Designing a nanobody against Oweho_1499

The binder covers a largely helical surface, with adjoining strand and loop residues, on the nucleoid-associated protein Oweho_1499 from Flavobacteriales. All structures and binding effects here are computed, not measured.

Target: MGDMMGQLKDAQQKMEETKERLKSITMVEESNNGKIKVTISAAREIKDIHIDESLLQDTEELSDNLVLTLNKAMEKANNVNESEMQGAAAGMMNMPGMGNLFGK

Starting nanobody: EVQLQASGGGLVQAGGSLRLSCAASGSIDFIISMAWYRQSPGKERELVAKSIFQFTVYADSVKGRFTISNDAAKNTVDLQMNSLKPEDTAVYYCNAQVFSLNDDSSGDYFVWGQGTQVTVSS

Structure prediction before any mutation:
């Protein structure tokens, strides 16, 4: 019984470590032939946005294209986040005694 | 949810100056742009100035007299209004376009601050 509480704390710590690692997993989504580039982490943090000066002539069009690029970047970040979290959960099922807790 | 608080309005003589300030607070998603709009009685709300990243746009009627500036670290946008005219009398509203950073939610939304009255007397 004491070992189960320790194993639960270890599993929680590994999930927290995975969430921290997600901040370091970055992706770049581009649009407008590379003139808009969004860098986002798998933790859903926007790290950088580059916009080419040639796109400054119509701020509404810029805003619309930026939102589309952000939507695509977020979709990628969500997919990677889910994959990494599922992988971490699956790895914990392979630890001694943990499979019974997650039912896999 | 982003919340906006506008301040700095008041009564001023023609030729005078005012500085409006808009502060964003609350659960801050990614702010795409911040802007000032104004509305006179019986008229539609019109864009006065907009800041998107390092780019600024002004209505023709205020170019050279008004300056928008932002501070991304403080999530504020100010509107410096110089050489004020009676035609600038209006309720001024700040606005932000915000992108949601939650899970698989996507898209943007707009947030409006409370209006602040600017009255320019001749």
């Amino acid at each position: 019984m004491g070992d189960m509480m320790g194993q639960l704390k270890d599993a929680q710590q590994k999930m927290e470590e995975t969430k921290e690692r997600l901040k370091s997993i970055t992706m770049v989504e581009e649009s407008n032939n590379g003139k808009i580039k969004v860098t986002i982490s798998a933790a859903r943090e926007i790290k950088d946005i580059h916009i080419d000066e040639s796109l400054l002539q119509d701020t509404e069009e810029l805003s619309d294209n930026l939102v589309l690029t952000l939507n695509k970047a977020m979709e990628k970040a969500n997919n990677v986040n889910e994959s990494e979290m599922q992988g971490a959960a699956a790895g914990m099922m392979n630890m001694p005694g943990m499979g019974n807790l997650f039912g896999k | 949810e982003v919340q906006l608080q506008a301040s700095g309005g008041g009564l001023v003589q023609a030729g005078g100056s005012l500085r409006l300030s808009c502060a964003a607070s609350g659960s801050i998603d990614f702010i795409i742009s911040m802007a000032w709009y104004r509305q006179s009685p019986g008229k539609e709300r019109e864009l006065v100035a907009k800041s998107i990243f390092q780019f600024t746009v002004y209505a023709d009627s205020v170019k050279g007299r008004f300056t928008i500036s932002n501070d991304a670290a403080k999530n504020t946008v100010d509107l410096q209004m110089n050489s004020l005219k009676p035609e600038d009398t209006a309720v001024y509203y700040c606005n932000a376009q915000v992108f949601s950073l939650n899970d698989d939610s996507s898209g943007d939304y707009f947030v409006w601050g409370q209006g602040t009255q600017v009255t320019v007397s001749s």

Numbering runs sequentially along each chain, not by an antibody scheme. Substituted residues belong to the binder, and the residues they touch to the target. Each variant is built on and compared with the parent, the best design so far.

Problem: Phe53 packs against Ile49, Ile51 and Leu66, Gln97 hydrogen-bonds to Ser63, and Leu101 touches Ile46 and Met74. Do p.Phe53Arg, p.Gln97Glu and p.Leu101Ser sacrifice binding strength?

Solution: Yes, predicted strength falls sharply, and no reliable pose emerges. Putting charged or polar groups against hydrophobic residues is a likely cause.

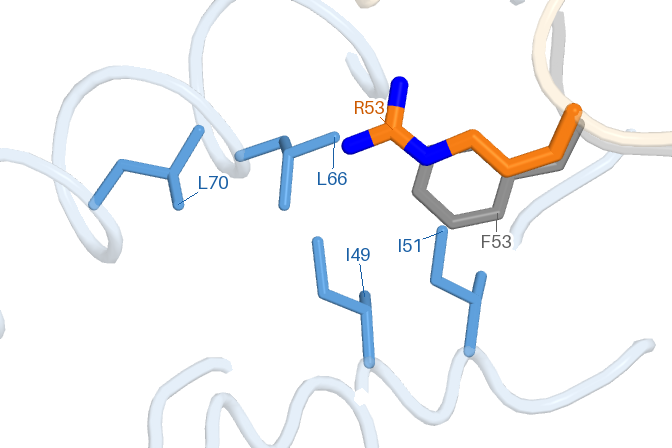
p.Phe53Arg overlaid on the parent's pose near Ile49, Ile51 and Leu66, with the old side chain gray, the new orange and target residues blue. Here and below, any dashes link polar atoms that lie close in one sampled model; some don't hold up in repeat predictions, and the text doesn't count them.

Problem: Phe53 meets Ile49, Ile51 and Leu66; Phe99 meets Leu70, Asn71 and Met74; Asp108 meets Val67. Can you tell me whether p.Phe53Leu, p.Phe99Leu and p.Asp108Asn improve or worsen binding?

Solution: They worsen predicted binding greatly, leaving the pose uncertain. Two aromatic rings go at once, but the blame cannot be divided.

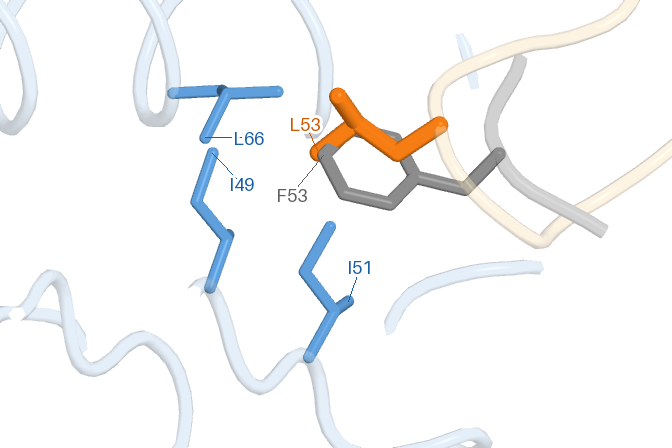
p.Phe53Leu beside Ile49, Ile51 and Leu66.

Problem: Do p.Phe53Ile and p.Phe99Tyr, at those same two aromatic sites, weaken the interaction?

Solution: No, the modelled interaction tightens, and this variant becomes the parent. Ile53 keeps all three hydrophobic partners. Tyr99 packs against Leu70 and Asn71, hydrogen-bonding to both backbones and to the Asn71 side chain, while binder Gly107 loses its backbone bond to Asn71. The added hydroxyl plausibly helps, though neither substitution is tested alone.

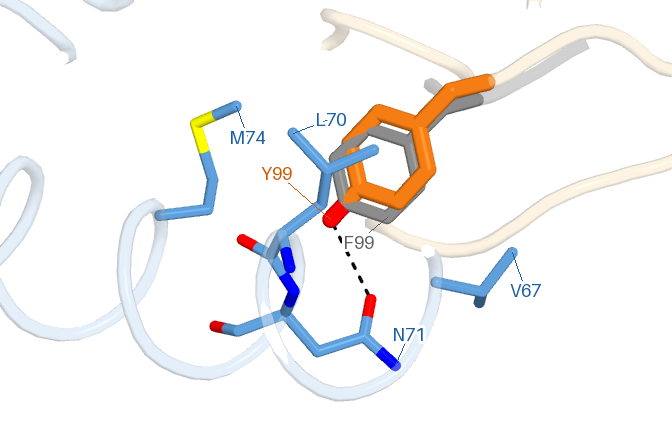
p.Phe99Tyr with Val67, Leu70, Asn71 and Met74.

Problem: Phe30 rests on Ile46 and Ile49, Tyr99 bonds to Leu70 and Asn71, and Asp103 touches Arg44. Do p.Phe30Tyr, p.Tyr99Leu and p.Asp103Ser sacrifice strength?

Solution: Yes, the predicted loss is large, with no dependable pose. Leucine cannot make tyrosine's side-chain hydrogen bonds, which may contribute.

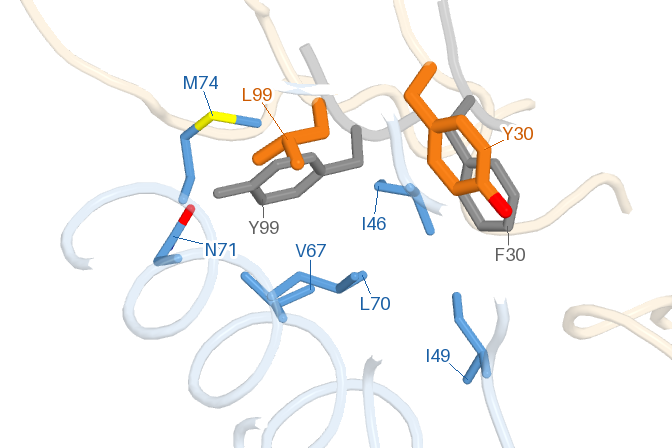
p.Tyr99Leu and p.Phe30Tyr with Ile46, Ile49, Leu70 and Asn71.

Problem: Leu101 touches Ile46 and bonds through its backbone to Arg44, which Asp103 also contacts. Do p.Leu101Val and p.Asp103Tyr improve or worsen binding?

Solution: Neither; the prediction looks neutral, so the parent stays. Val101 keeps the backbone bond and trades Ile46 for Met74. Tyr103 lies against Arg44 and hydrogen-bonds to Glu82, evidently without net benefit.

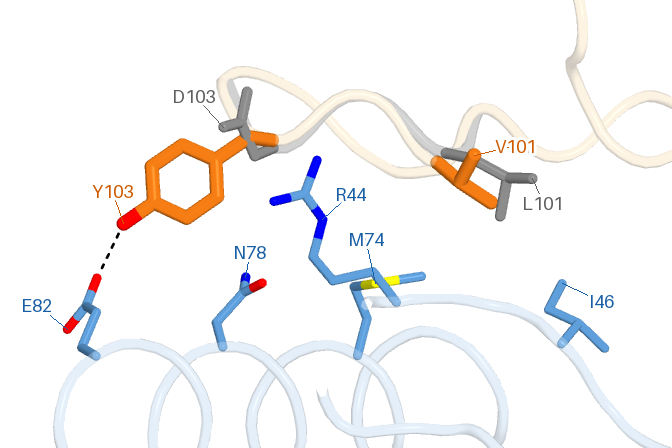
p.Leu101Val and p.Asp103Tyr with Arg44, Ile46, Met74 and Glu82.

Problem: Leu101 contacts Arg44 and Ile46, while Gly107 grazes Asn71. Do p.Leu101Val and p.Gly107Thr weaken the interaction?

Solution: No, the computed interaction is essentially unaffected, and the parent is kept. Val101 packs against Arg44 and Met74, Thr107 only brushes Asn71, and binder Asp103 leaves Arg44. The changes seem to balance.

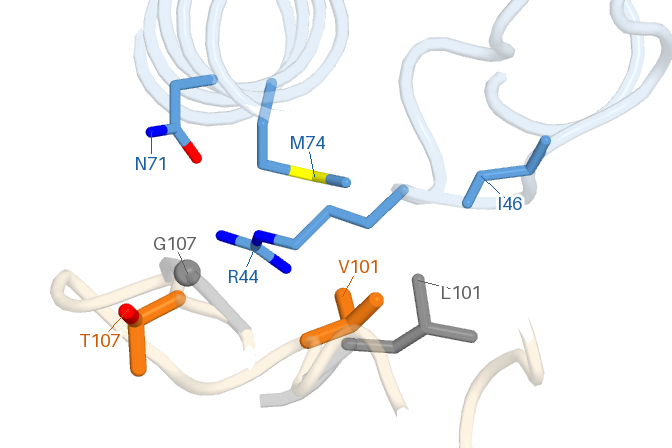
p.Leu101Val and p.Gly107Thr with Arg44, Ile46, Asn71 and Met74.

Problem: Phe30 covers Ile46 and Ile49, and Leu101 contacts Arg44 and Ile46. Do p.Phe30Leu and p.Leu101Val sacrifice strength?

Solution: Yes, predicted strength collapses and the pose is unresolved. Val101 is tolerated in earlier variants, so suspicion falls on losing the ring at 30.

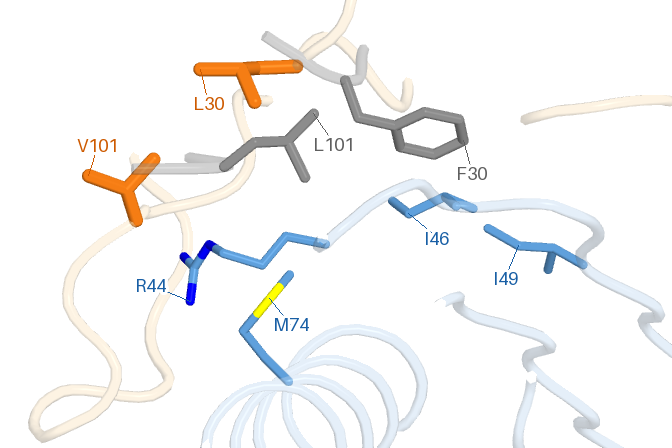
p.Phe30Leu and p.Leu101Val overlaid on the parent's pose near Arg44, Ile46, Ile49 and Met74.

Problem: Val57 touches Thr59, Ser105 skims Arg44, and Asp108 lies against Val67. Do p.Val57Asn, p.Ser105Glu and p.Asp108Ile improve or worsen binding?

Solution: They worsen it severely in the prediction, and no trustworthy pose remains. Isoleucine would seem to suit Val67, so the contacts offer no clear explanation.

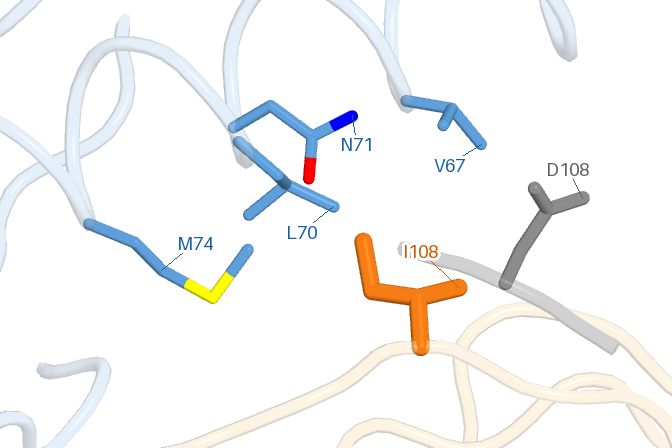
p.Asp108Ile with Val67, Leu70 and Asn71.

Problem: Phe30 meets Ile46 and Ile49; Phe55 meets Ile51, Glu53 and Leu56; Leu101 meets Arg44 and Ile46. Do p.Phe30Arg, p.Phe55Leu and p.Leu101Tyr weaken the interaction?

Solution: Yes, the modelled interaction weakens drastically, without a settled pose. Arginine against two isoleucines is one plausible culprit.

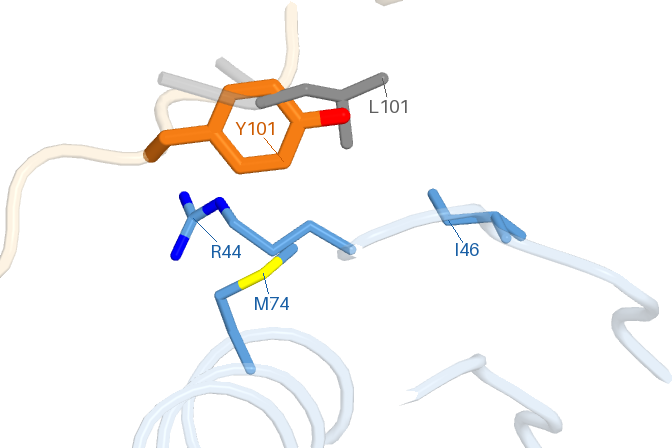
p.Leu101Tyr overlaid on the parent's pose near Arg44, Ile46 and Met74.

Problem: Ile53 contacts Ile49, Ile51 and Leu66, Phe55 spans Ile51, Glu53 and Leu56, and Tyr99 bonds to Leu70 and Asn71. Do p.Ile53Val, p.Phe55Asn and p.Tyr99Leu sacrifice strength?

Solution: Yes, predicted strength drops steeply, and placement is uncertain. All three side chains shrink, probably leaving hydrophobic surface uncovered.

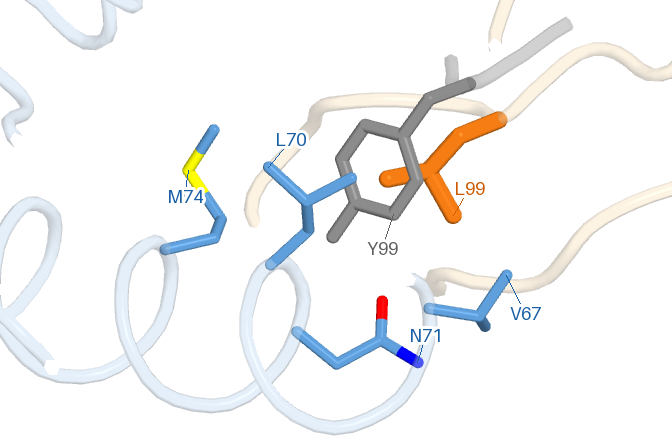
p.Tyr99Leu with Val67, Leu70, Asn71 and Met74.

Problem: Phe30 sits on Ile46 and Ile49, Lys50 grazes Thr59, and Leu101 contacts Arg44 and Ile46. Can you tell me whether p.Phe30Leu, p.Lys50Arg and p.Leu101Tyr improve or worsen binding?

Solution: They worsen predicted binding greatly, yielding no credible pose. Leu30 and Tyr101 both appear in earlier losses, so either could be responsible.

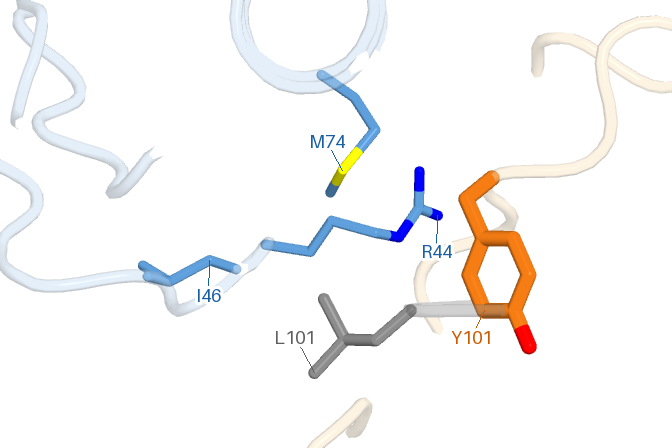
p.Leu101Tyr overlaid on the parent's pose near Arg44, Ile46 and Met74.

Problem: Ile32 touches Leu70, and Val57 touches Thr59. Do p.Ile32Phe and p.Val57His weaken the interaction?

Solution: Yes, the computed interaction weakens. Phe32 leaves Leu70 for Leu66 and Val67, while His57 stays on Thr59. Either bulkier side chain may fit less comfortably.

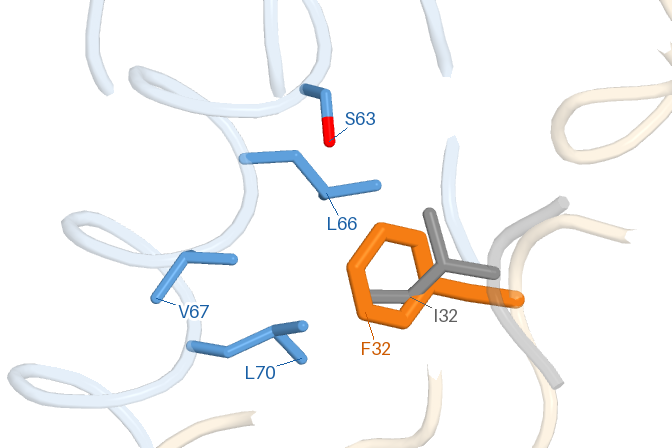
p.Ile32Phe with Ser63, Leu66, Val67 and Leu70.

Problem: Gln54 has no lasting target contact, and Asp103 touches Arg44. Do p.Gln54Tyr and p.Asp103Tyr sacrifice strength?

Solution: Yes, predicted strength plunges, with no reliable pose. Tyr103 is tolerated alongside Val101, which points tentatively to Tyr54, though contacts do not explain why.

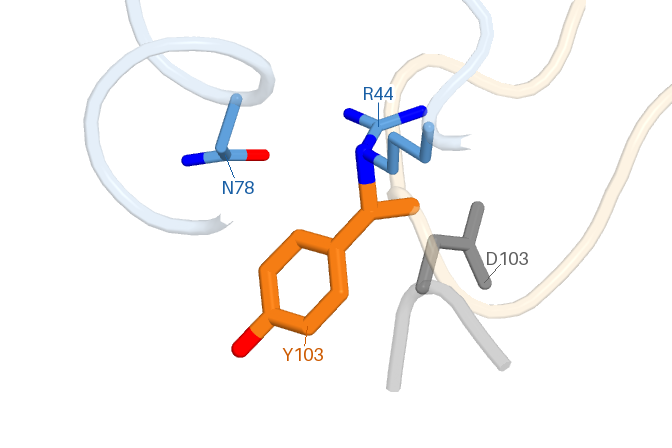
p.Asp103Tyr with Arg44 and Asn78.

Problem: Gln97 now only brushes Ser63 and Val67, Leu101 contacts Arg44 and Ile46, and Gly107 grazes Asn71. Do p.Gln97Phe, p.Leu101Val and p.Gly107Thr improve or worsen binding?

Solution: They improve predicted binding, and all three pass into the new parent. Phe97 packs against Ser63 and Val67, Val101 against Arg44 and Met74, and Thr107 has no steady partner. Elsewhere in the binder, Ile32 gains Leu66, Lys50 hydrogen-bonds to Thr59, Asp103 swaps packing on Arg44 for a backbone bond, and Tyr99 stops packing against Asn71. The other two substitutions are neutral as a pair, so the gain likely comes from Phe97 covering helix surface that glutamine scarcely reaches.

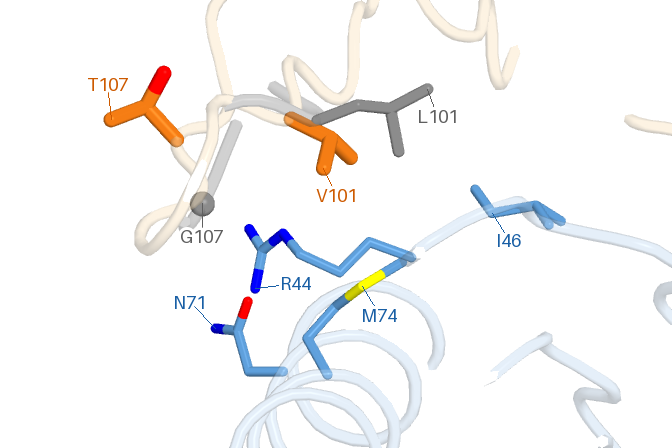
p.Leu101Val and p.Gly107Thr with Arg44, Ile46, Asn71 and Met74.

Problem: Phe55 spans Ile51, Glu53 and Leu56, and Val101 contacts Arg44 and Met74. Do p.Phe55Trp and p.Val101Glu weaken the interaction?

Solution: Yes, the modelled interaction weakens greatly, and the pose is undetermined. Tryptophan may be too large, or glutamate ill-suited to Met74 despite the nearby arginine.

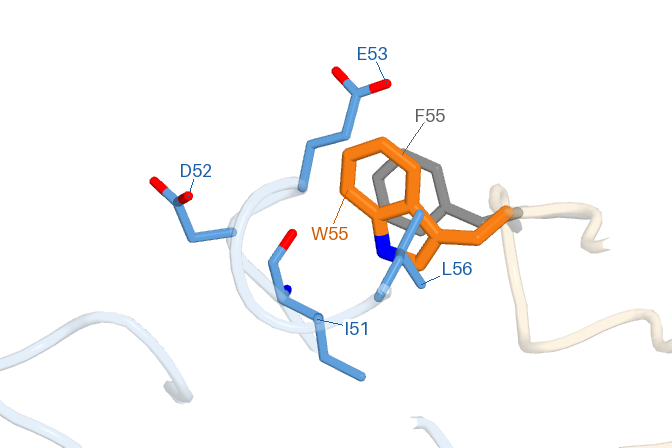
p.Phe55Trp overlaid on the parent's pose near Ile51, Glu53 and Leu56.

Problem: Ile32 rests on Leu66, Asp104 skims Arg44 and Asn78, and Ser106 hydrogen-bonds to Asn71. Do p.Ile32Glu, p.Asp104Leu and p.Ser106Ile sacrifice strength?

Solution: Yes, the predicted sacrifice is large, with no convincing pose. A charge against Leu66 and the loss of serine's hydroxyl could both hurt.

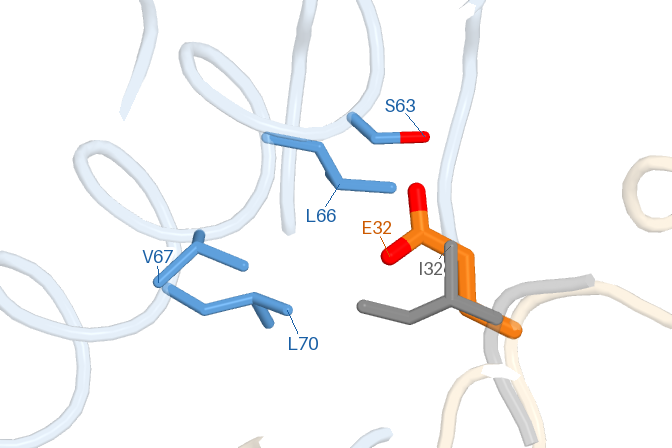
p.Ile32Glu overlaid on the parent's pose near Leu66, Val67 and Leu70.

Problem: Phe55 covers Ile51, Glu53 and Leu56, and Asp108 touches Val67. Do p.Phe55Val and p.Asp108Phe improve or worsen binding?

Solution: They worsen predicted binding sharply, leaving placement unclear. Valine may lack the reach, or aspartate may help shape its loop.

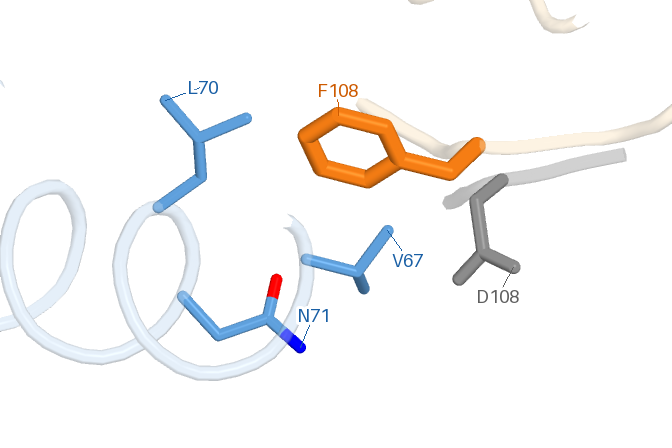
p.Asp108Phe overlaid on the parent's pose near Val67, Leu70 and Asn71.

Problem: Phe97 packs against Ser63 and Val67, while Asn102 and Asp103 make backbone bonds to Arg44. Do p.Phe97Ile, p.Asn102Asp and p.Asp103Glu weaken the interaction?

Solution: Yes, the computed interaction weakens greatly. Ile97 hardly reaches either partner, Asp102 and Glu103 lose steady contact, and binder Lys50 shifts its bond from Thr59 to Ser63. Thinner packing and release of Arg44 may both contribute.

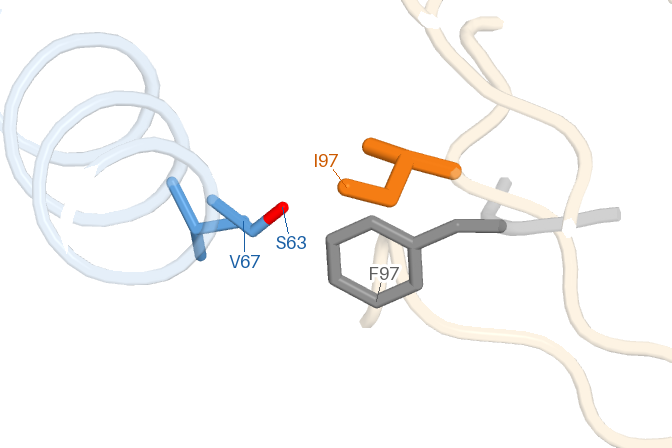
p.Phe97Ile with Ser63 and Val67.

The best design carries p.Phe53Ile, p.Gln97Phe, p.Phe99Tyr, p.Leu101Val and p.Gly107Thr. It has a confidently modelled interface and is predicted to bind far better than the start.

Final nanobody: EVQLQASGGGLVQAGGSLRLSCAASGSIDFIISMAWYRQSPGKERELVAKSIIQFTVYADSVKGRFTISNDAAKNTVDLQMNSLKPEDTAVYYCNAFVYSVNDDSSTDYFVWGQGTQVTVSS

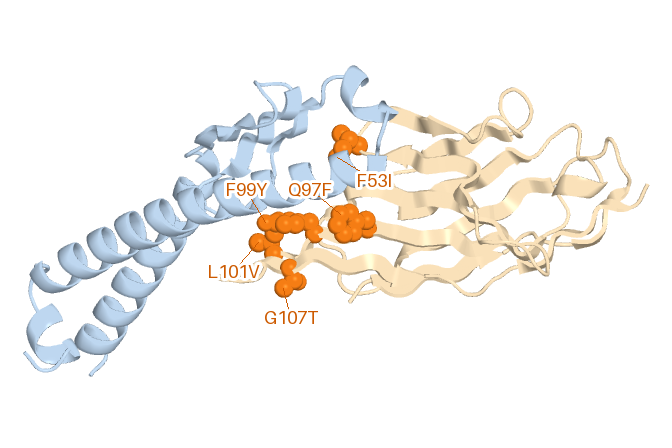
The whole final complex, target pale blue and binder pale orange, with side chains that differ from the start as orange spheres.

The predictions favor hydrophobic coverage of this target: binder Phe30 on Ile46 and Ile49, Ile32 on Leu66, Ile53 on Ile49, Ile51 and Leu66, and Phe55 on Ile51 and Leu56. Along the helix they favor aromatics, with Phe97 over Ser63 and Val67, and Tyr99 packing on Leu70 and Met74 while hydrogen-bonding to Leu70 and Asn71. Binder position 101 accepts leucine or valine. Polar contacts complete the interface: binder Lys50 to Thr59, Ser106 to Asn71, and backbone bonds from 102, 103 and 105 to Arg44.

The predictions disfavor charges at binder positions 30, 32, 53 and 101, smaller side chains at 97 and 99, and replacing Phe30, Phe55 or Asp108. These warnings come from combined substitutions, so each remains an inference.